# Design review: a minibinder for Tepidicaulis aldehyde ferredoxin oxidoreductase

Target sequence: MKKFTFYEVKIEEIEPGIVVTDYGSQLVTPVLLADLLDRLAREWGDTKIAMLTIAPSATEMGKFTSVVEEKNASGFIIASAVLASNQLQRELIRVVHGQKQTAHPRRIFEDKEEAIAWLREELHGR

Starting binder: MRERLYEELVRVLAVYARRYRGEGPDPYLAEIRAMTAEELAVHIENWKEVLAEMLGVEEFTPN

All structures and outcomes here are computed rather than measured, and real binding may differ.

## Mutant 1

Predicted binding is examined for L13->M, I32->E and E39->F, and the result is a large loss relative to the starting binder, the initial running best. Binder L13 rests against target L88, I32 grazes the same leucine, and E39 skims target S57 and A58. The mutant has no reliable pose. Placing a charge beside L88 may be costly, but the three changes cannot be separated.

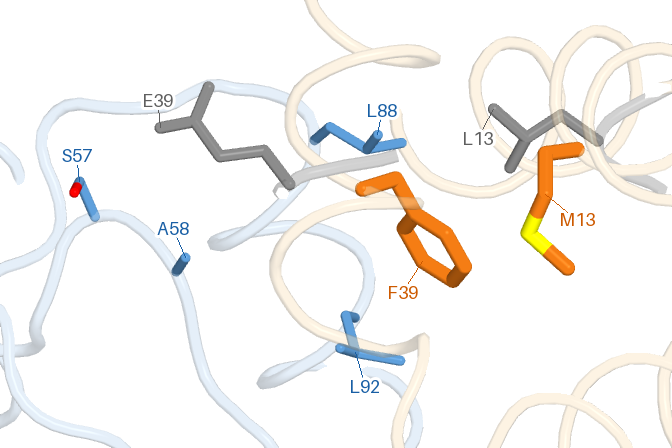
E39->F and L13->M overlaid on the earlier pose near target S57, A58, L88 and L92, with old side chains gray, new ones orange and target residues blue. Each close-up shows one of several predicted models, with close polar atoms joined by dashes; some don't hold up in repeat predictions, and the text doesn't count them.

## Mutant 2

The predicted affinity of W47->K, E49->Q and M54->P declines sharply from the running best. Binder W47 covers target L88, E91 and L92, E49 lies against target G62 and K63, and M54 meets target V95. No dependable complex emerges. Lysine is a poor substitute for a broad ring against leucines, and proline may disrupt the binder's third helix.

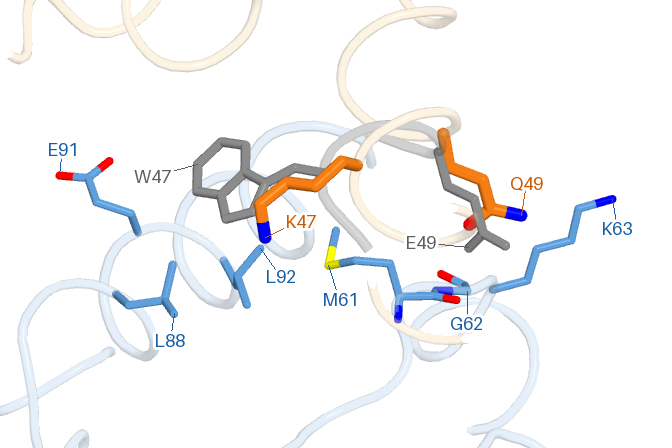
W47->K and E49->Q near target M61, G62, K63, L88, E91 and L92.

## Mutant 3

The Y28->R, E39->L and N46->Q mutant is expected to bind far less tightly than the running best. Binder Y28 leans on target Q87 and L88, while N46 hydrogen-bonds to the backbone of target T59 and M61 and contacts M61 and L92. Glutamine keeps the amide but may carry it too far. With the pose uncertain, that remains a guess.

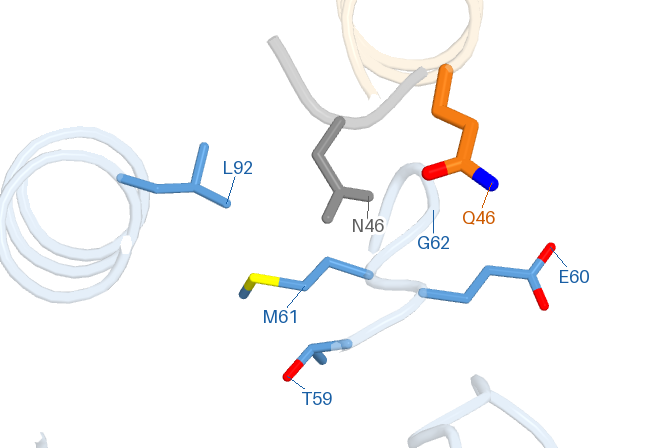
N46->Q overlaid on the earlier pose near target T59, E60, M61, G62 and L92.

## Mutant 4

The sequence containing E31->K, W47->M and M54->F is predicted to bind much more loosely. Binder E31 hydrogen-bonds to target N86 and to the backbone of Q87 and L88, near the start of a target helix. Exposed backbone NH groups at such sites suit a carboxylate, and lysine cannot accept their hydrogen bonds. The W47 ring is also gone, and the mutant cannot be placed with confidence.

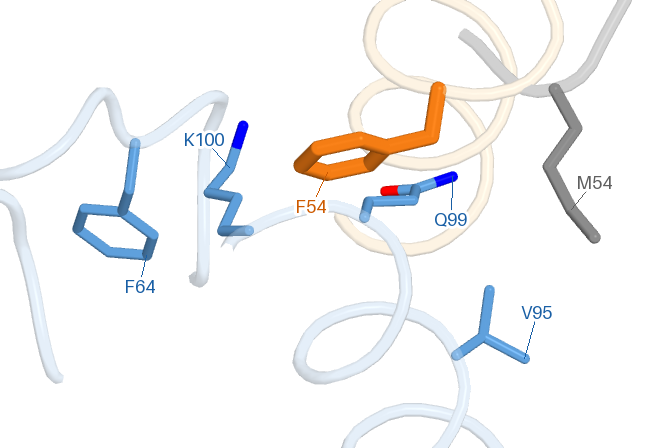
M54->F overlaid on the earlier pose near target F64, V95, Q99 and K100.

## Mutant 5

For A17->F and E38->Q, the model predicts improved binding. Neither original residue holds a steady contact. Now binder F17 lies against target E91, and Q38 brushes target L27. Binder I32 also settles onto target L88, and W47 extends to target V95. Broader nonpolar coverage is a plausible cause, though neither change is tested alone. Both carry forward in the new running best.

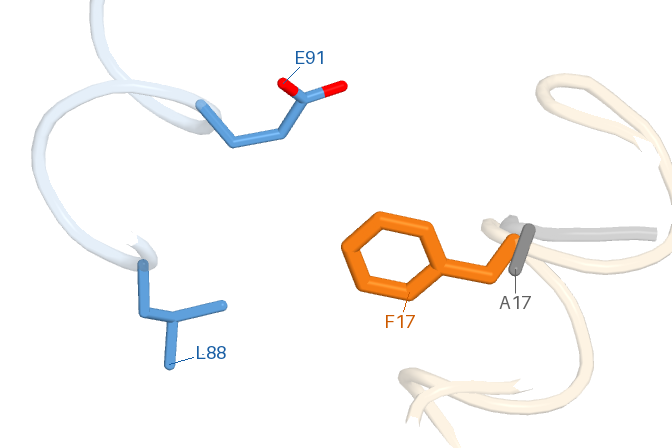
A17->F near target L88 and E91.

## Mutant 6

With E31->P, V42->T and W47->F, the predicted result is a large loss relative to the running best. Binder P31 cannot hydrogen-bond to the backbone of target Q87 and L88. The smaller F47 keeps target L88 and L92 but no longer reaches E91 or V95, and binder V50 and E53 release target Q99. Binder T42 adds contact with target T59 and E60, apparently too little to compensate.

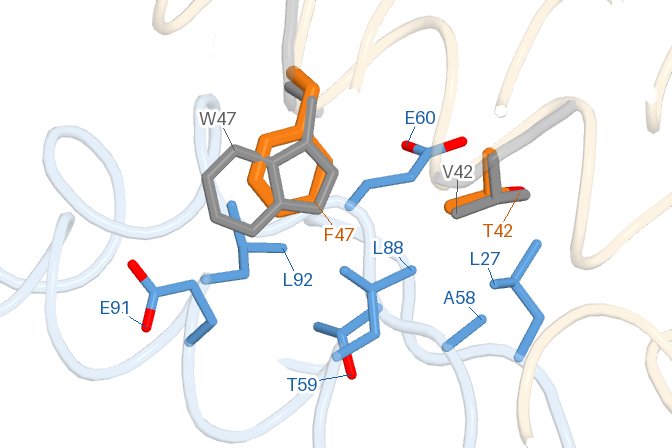
W47->F and V42->T near target L27, A58, T59, E60, L88, E91 and L92.

## Mutant 7

Computed affinity for P27->N, I32->Y and M54->S falls far below the running best. Binder P27 has no steady contact, but I32 and M54 meet target L88 and V95. Tyrosine may crowd the first site, while serine offers little surface to the second. Without a trustworthy pose, neither idea can be checked.

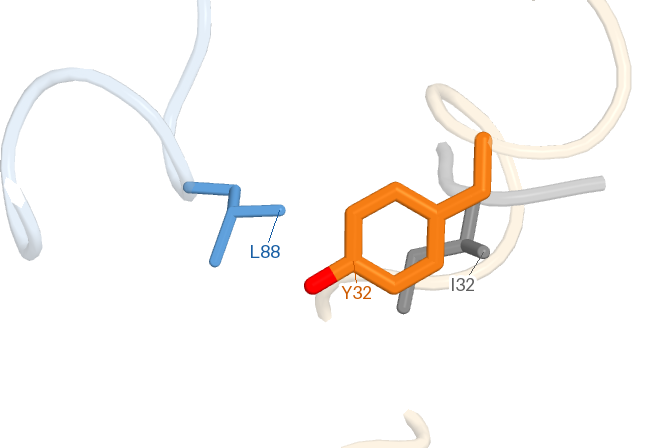
I32->Y near target L88.

## Mutant 8

The E31->D, Q38->R and E49->D mutant is expected to bind about as tightly as the running best, which is retained. Binder D31 preserves the hydrogen bonds to the backbone of target Q87 and L88, so the shorter acid appears adequate. Binder R38 gains firmer contact with target L27, while D49 leaves target G62. Binder H43 and W47 lose target L88 and V95, respectively, so gains and losses may cancel.

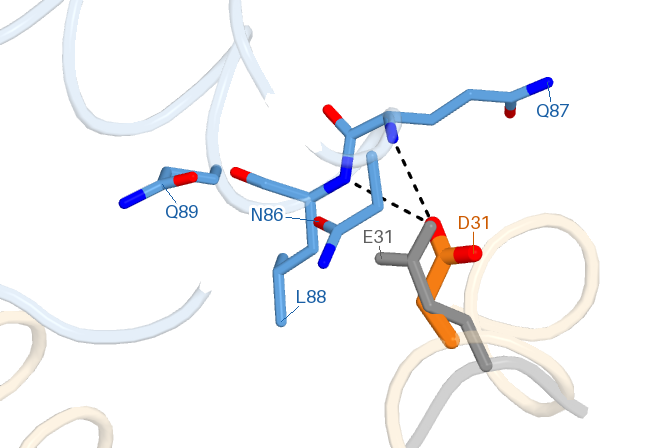
E31->D near target N86, Q87, L88 and Q89.

## Mutant 9

The sequence with E31->P and N46->R is modelled to bind more loosely. Binder P31 still touches target N86 and R46 touches target L92, but both positions lose their hydrogen bonds to the target backbone. Binder F17 picks up target L88 as I32 and H43 let it go, and W47 loses target V95. Contact alone seems not to replace these polar anchors.

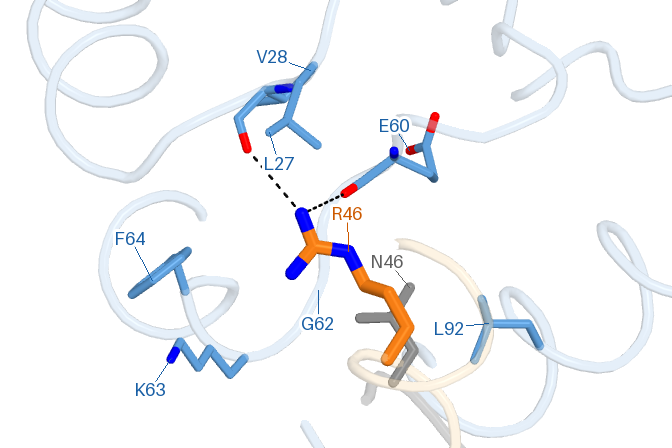
N46->R near target L27, V28, E60, G62, K63, F64 and L92.

## Mutant 10

For Y28->P, E49->L and M54->Q, the prediction is impaired binding. Binder P28 retains contact with target Q87 and L88, and L49 sits against target G62. However, the polar Q54 only skims target V95, and binder V50 and E53 lose target Q99. A looser end to the third helix could explain the decline, as could strain from proline in the second.

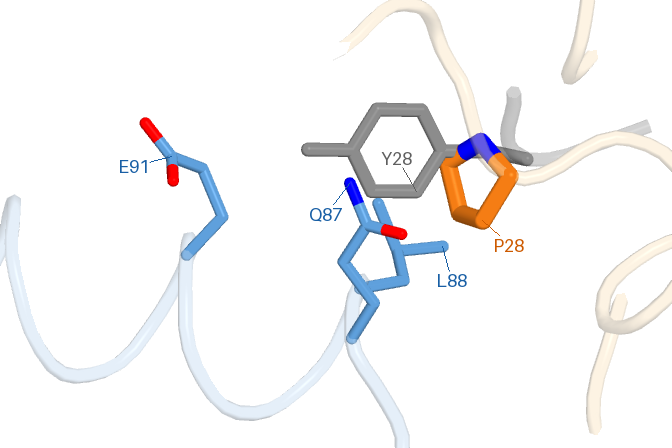
Y28->P near target Q87, L88 and E91.

## Mutant 11

Predicted binding for H43->A, W47->Y and E53->Y shows a large loss relative to the running best. Binder H43 hydrogen-bonds to the backbone of target S57 and touches L88, roles alanine is too small to fill. Binder E53 contacts target Q99. The mutant's pose is unresolved. Every W47 replacement so far accompanies a severe predicted loss, although always alongside other changes.

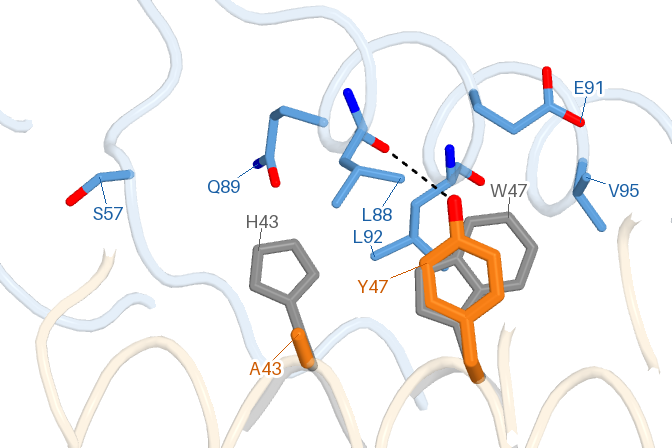
W47->Y and H43->A near target S57, L88, Q89, E91, L92 and V95.

## Mutant 12

With A14->S, V42->I and V50->I, predicted affinity declines from the running best. Binder position 14 stays clear of the target. Binder I42 trades target L27 for T59, while I50 moves from target V95 to L92 and loses its backbone hydrogen bond to Q99. Binder I32 and E53 also lose their contacts. The added bulk may displace the third helix.

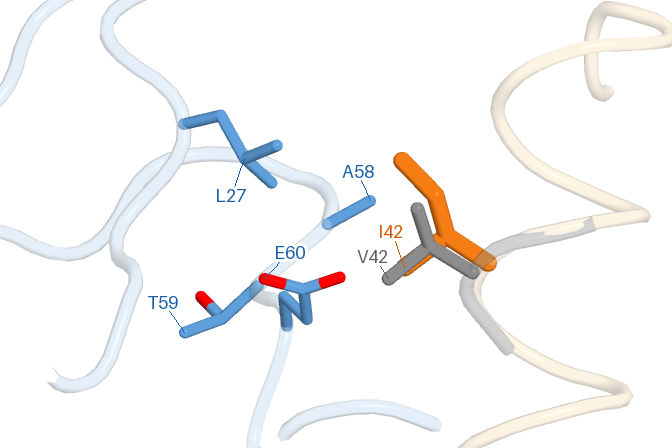
V42->I near target L27, A58, T59 and E60.

## Mutant 13

The V50->S and M54->A mutant is expected to bind less tightly than the running best. Binder S50 keeps the backbone hydrogen bond to target Q99, but neither shortened side chain covers target V95. A new contact between binder V42 and target E60 does not make up the difference, suggesting that V95 needs a nonpolar partner.

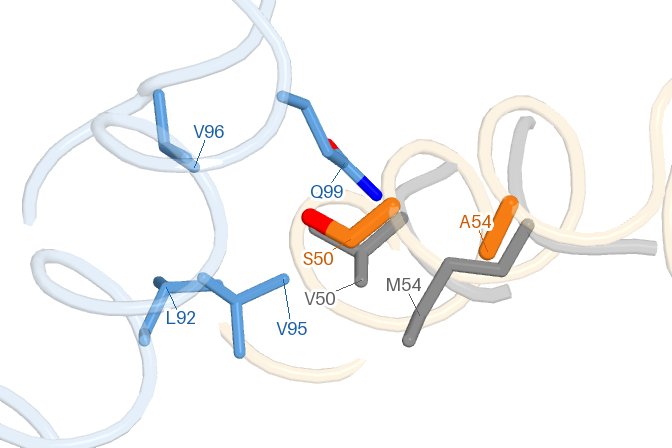
V50->S and M54->A near target L92, V95, V96 and Q99.

## Mutant 14

The sequence containing Y20->A, E31->D and T36->S is predicted to bind more tightly. Binder positions 20 and 36 have no steady target contact before or after. Binder D31 keeps the backbone hydrogen bonds and shifts its side-chain contact from target Q87 to L88. Binder F17 gains target L88 as I32 loses it, and V42 gains target E60. Since E31->D also appears in the neutral mutant 8, it cannot take the credit alone. All three changes enter the running best.

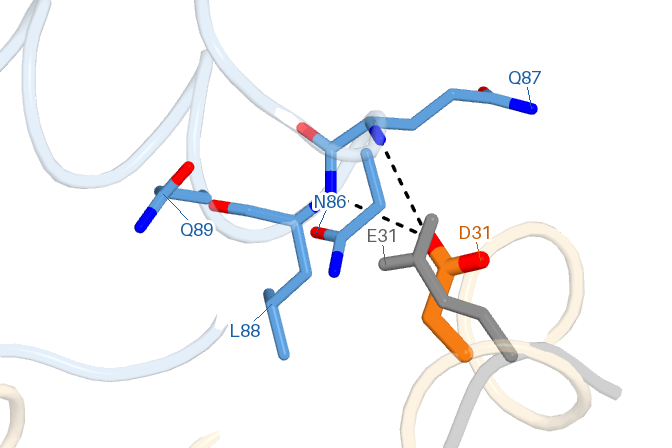
E31->D near target N86, Q87, L88 and Q89.

## Mutant 15

For R11->A and R18->G, the model predicts impaired binding. Neither binder position steadily touches the target in either form. Binder I32 regains target L88 while W47 loses target V95, which does little to explain the result. Glycine may destabilize the first helix.

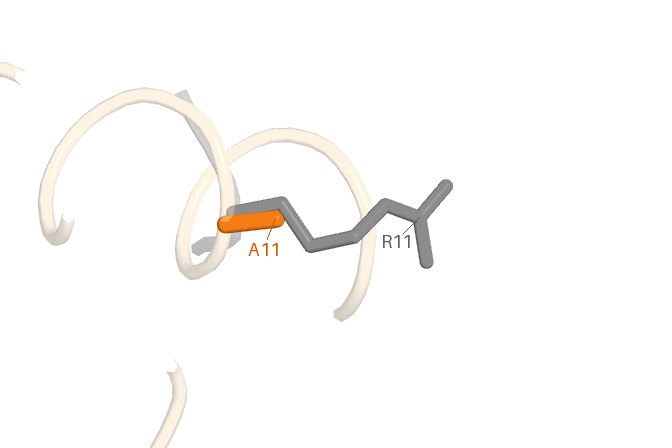
R11->A, with no target residue close enough to draw.

## Mutant 16

With D31->T, Q38->Y and V50->I, the computed result is a loss relative to the running best. Binder T31 touches target N86 but forfeits the hydrogen bonds to the Q87 and L88 backbone, again pointing to the value of an acid. Binder Y38 only grazes target L27, and I50 keeps target V95 without the bond to Q99. Binder E39 and V42 also lose contacts with the target's loops.

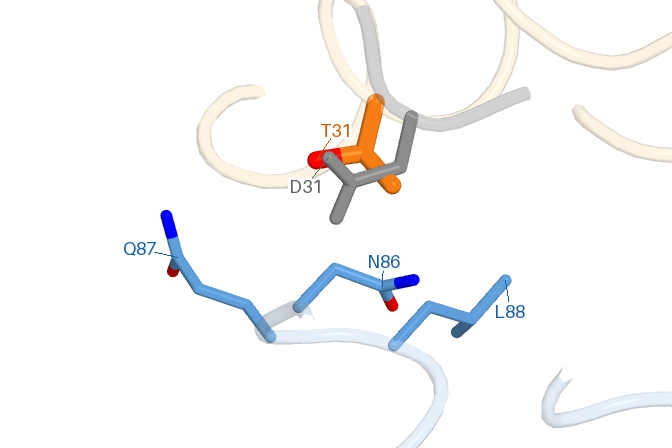
D31->T near target N86, Q87 and L88.

## Mutant 17

Predicted affinity for E39->K, V42->A and V50->L improves over the running best, and all three changes are kept. Binder K39 gives up a hydrogen bond to target S57, and A42 only skims the target's loops. Binder L50 holds target V95 without the bond to Q99, and Y16 loses target E91 and R94. In exchange, binder I32 and M35 close onto target L88, and H43 reaches target Q89. A smaller residue at 42 may let the binder settle around L88, but no change is isolated.

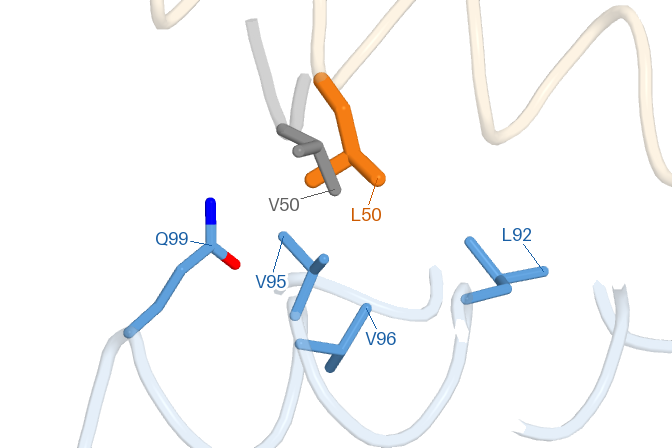
V50->L near target L92, V95, V96 and Q99.

## The final design

Mutant 17 is the overall best and is predicted to bind far better than the start, with a confidently modelled interface. It carries A17->F, Y20->A, E31->D, T36->S, E38->Q, E39->K, V42->A and V50->L.

Final binder: MRERLYEELVRVLAVYFRRARGEGPDPYLADIRAMSAQKLAAHIENWKELLAEMLGVEEFTPN

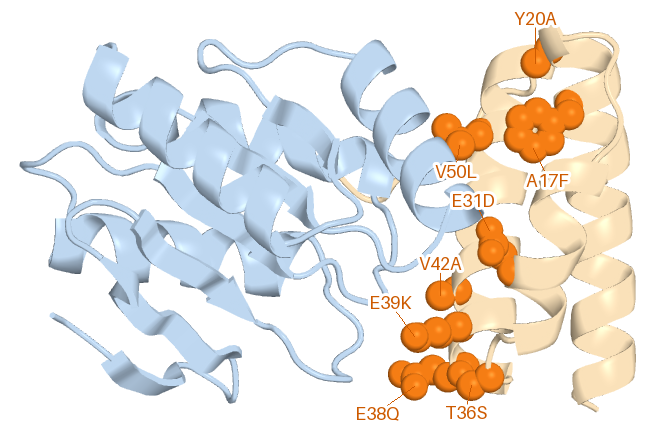
The final complex, with the target pale blue, the binder pale orange and side chains that differ from the start as orange spheres.

## What the target wants

The predictions favor nonpolar coverage of target L88, L92 and V95. Binder L13, Y28, I32, M35, H43 and W47 surround L88, with tryptophan also spanning target E91 and L92. Binder F17 lies against E91, which forms a salt bridge with binder R21. Leucine at binder position 50 covers target V95, whereas mutants with serine or isoleucine there fare worse.

The favored polar anchors are an acid at binder position 31, facing the backbone of target Q87 and L88, and asparagine at 46, which ends up bonded to the backbone of target A58. Binder Q38 and E45 add hydrogen bonds to the backbone of target S25 and to T59. Alanine is enough at binder position 42.

The predictions disfavor replacing binder W47 or N46, removing the acid at 31, stripping nonpolar side chains from 50 and 54, and putting proline or glycine into the helices. Because every mutant combines changes, these preferences remain inferences.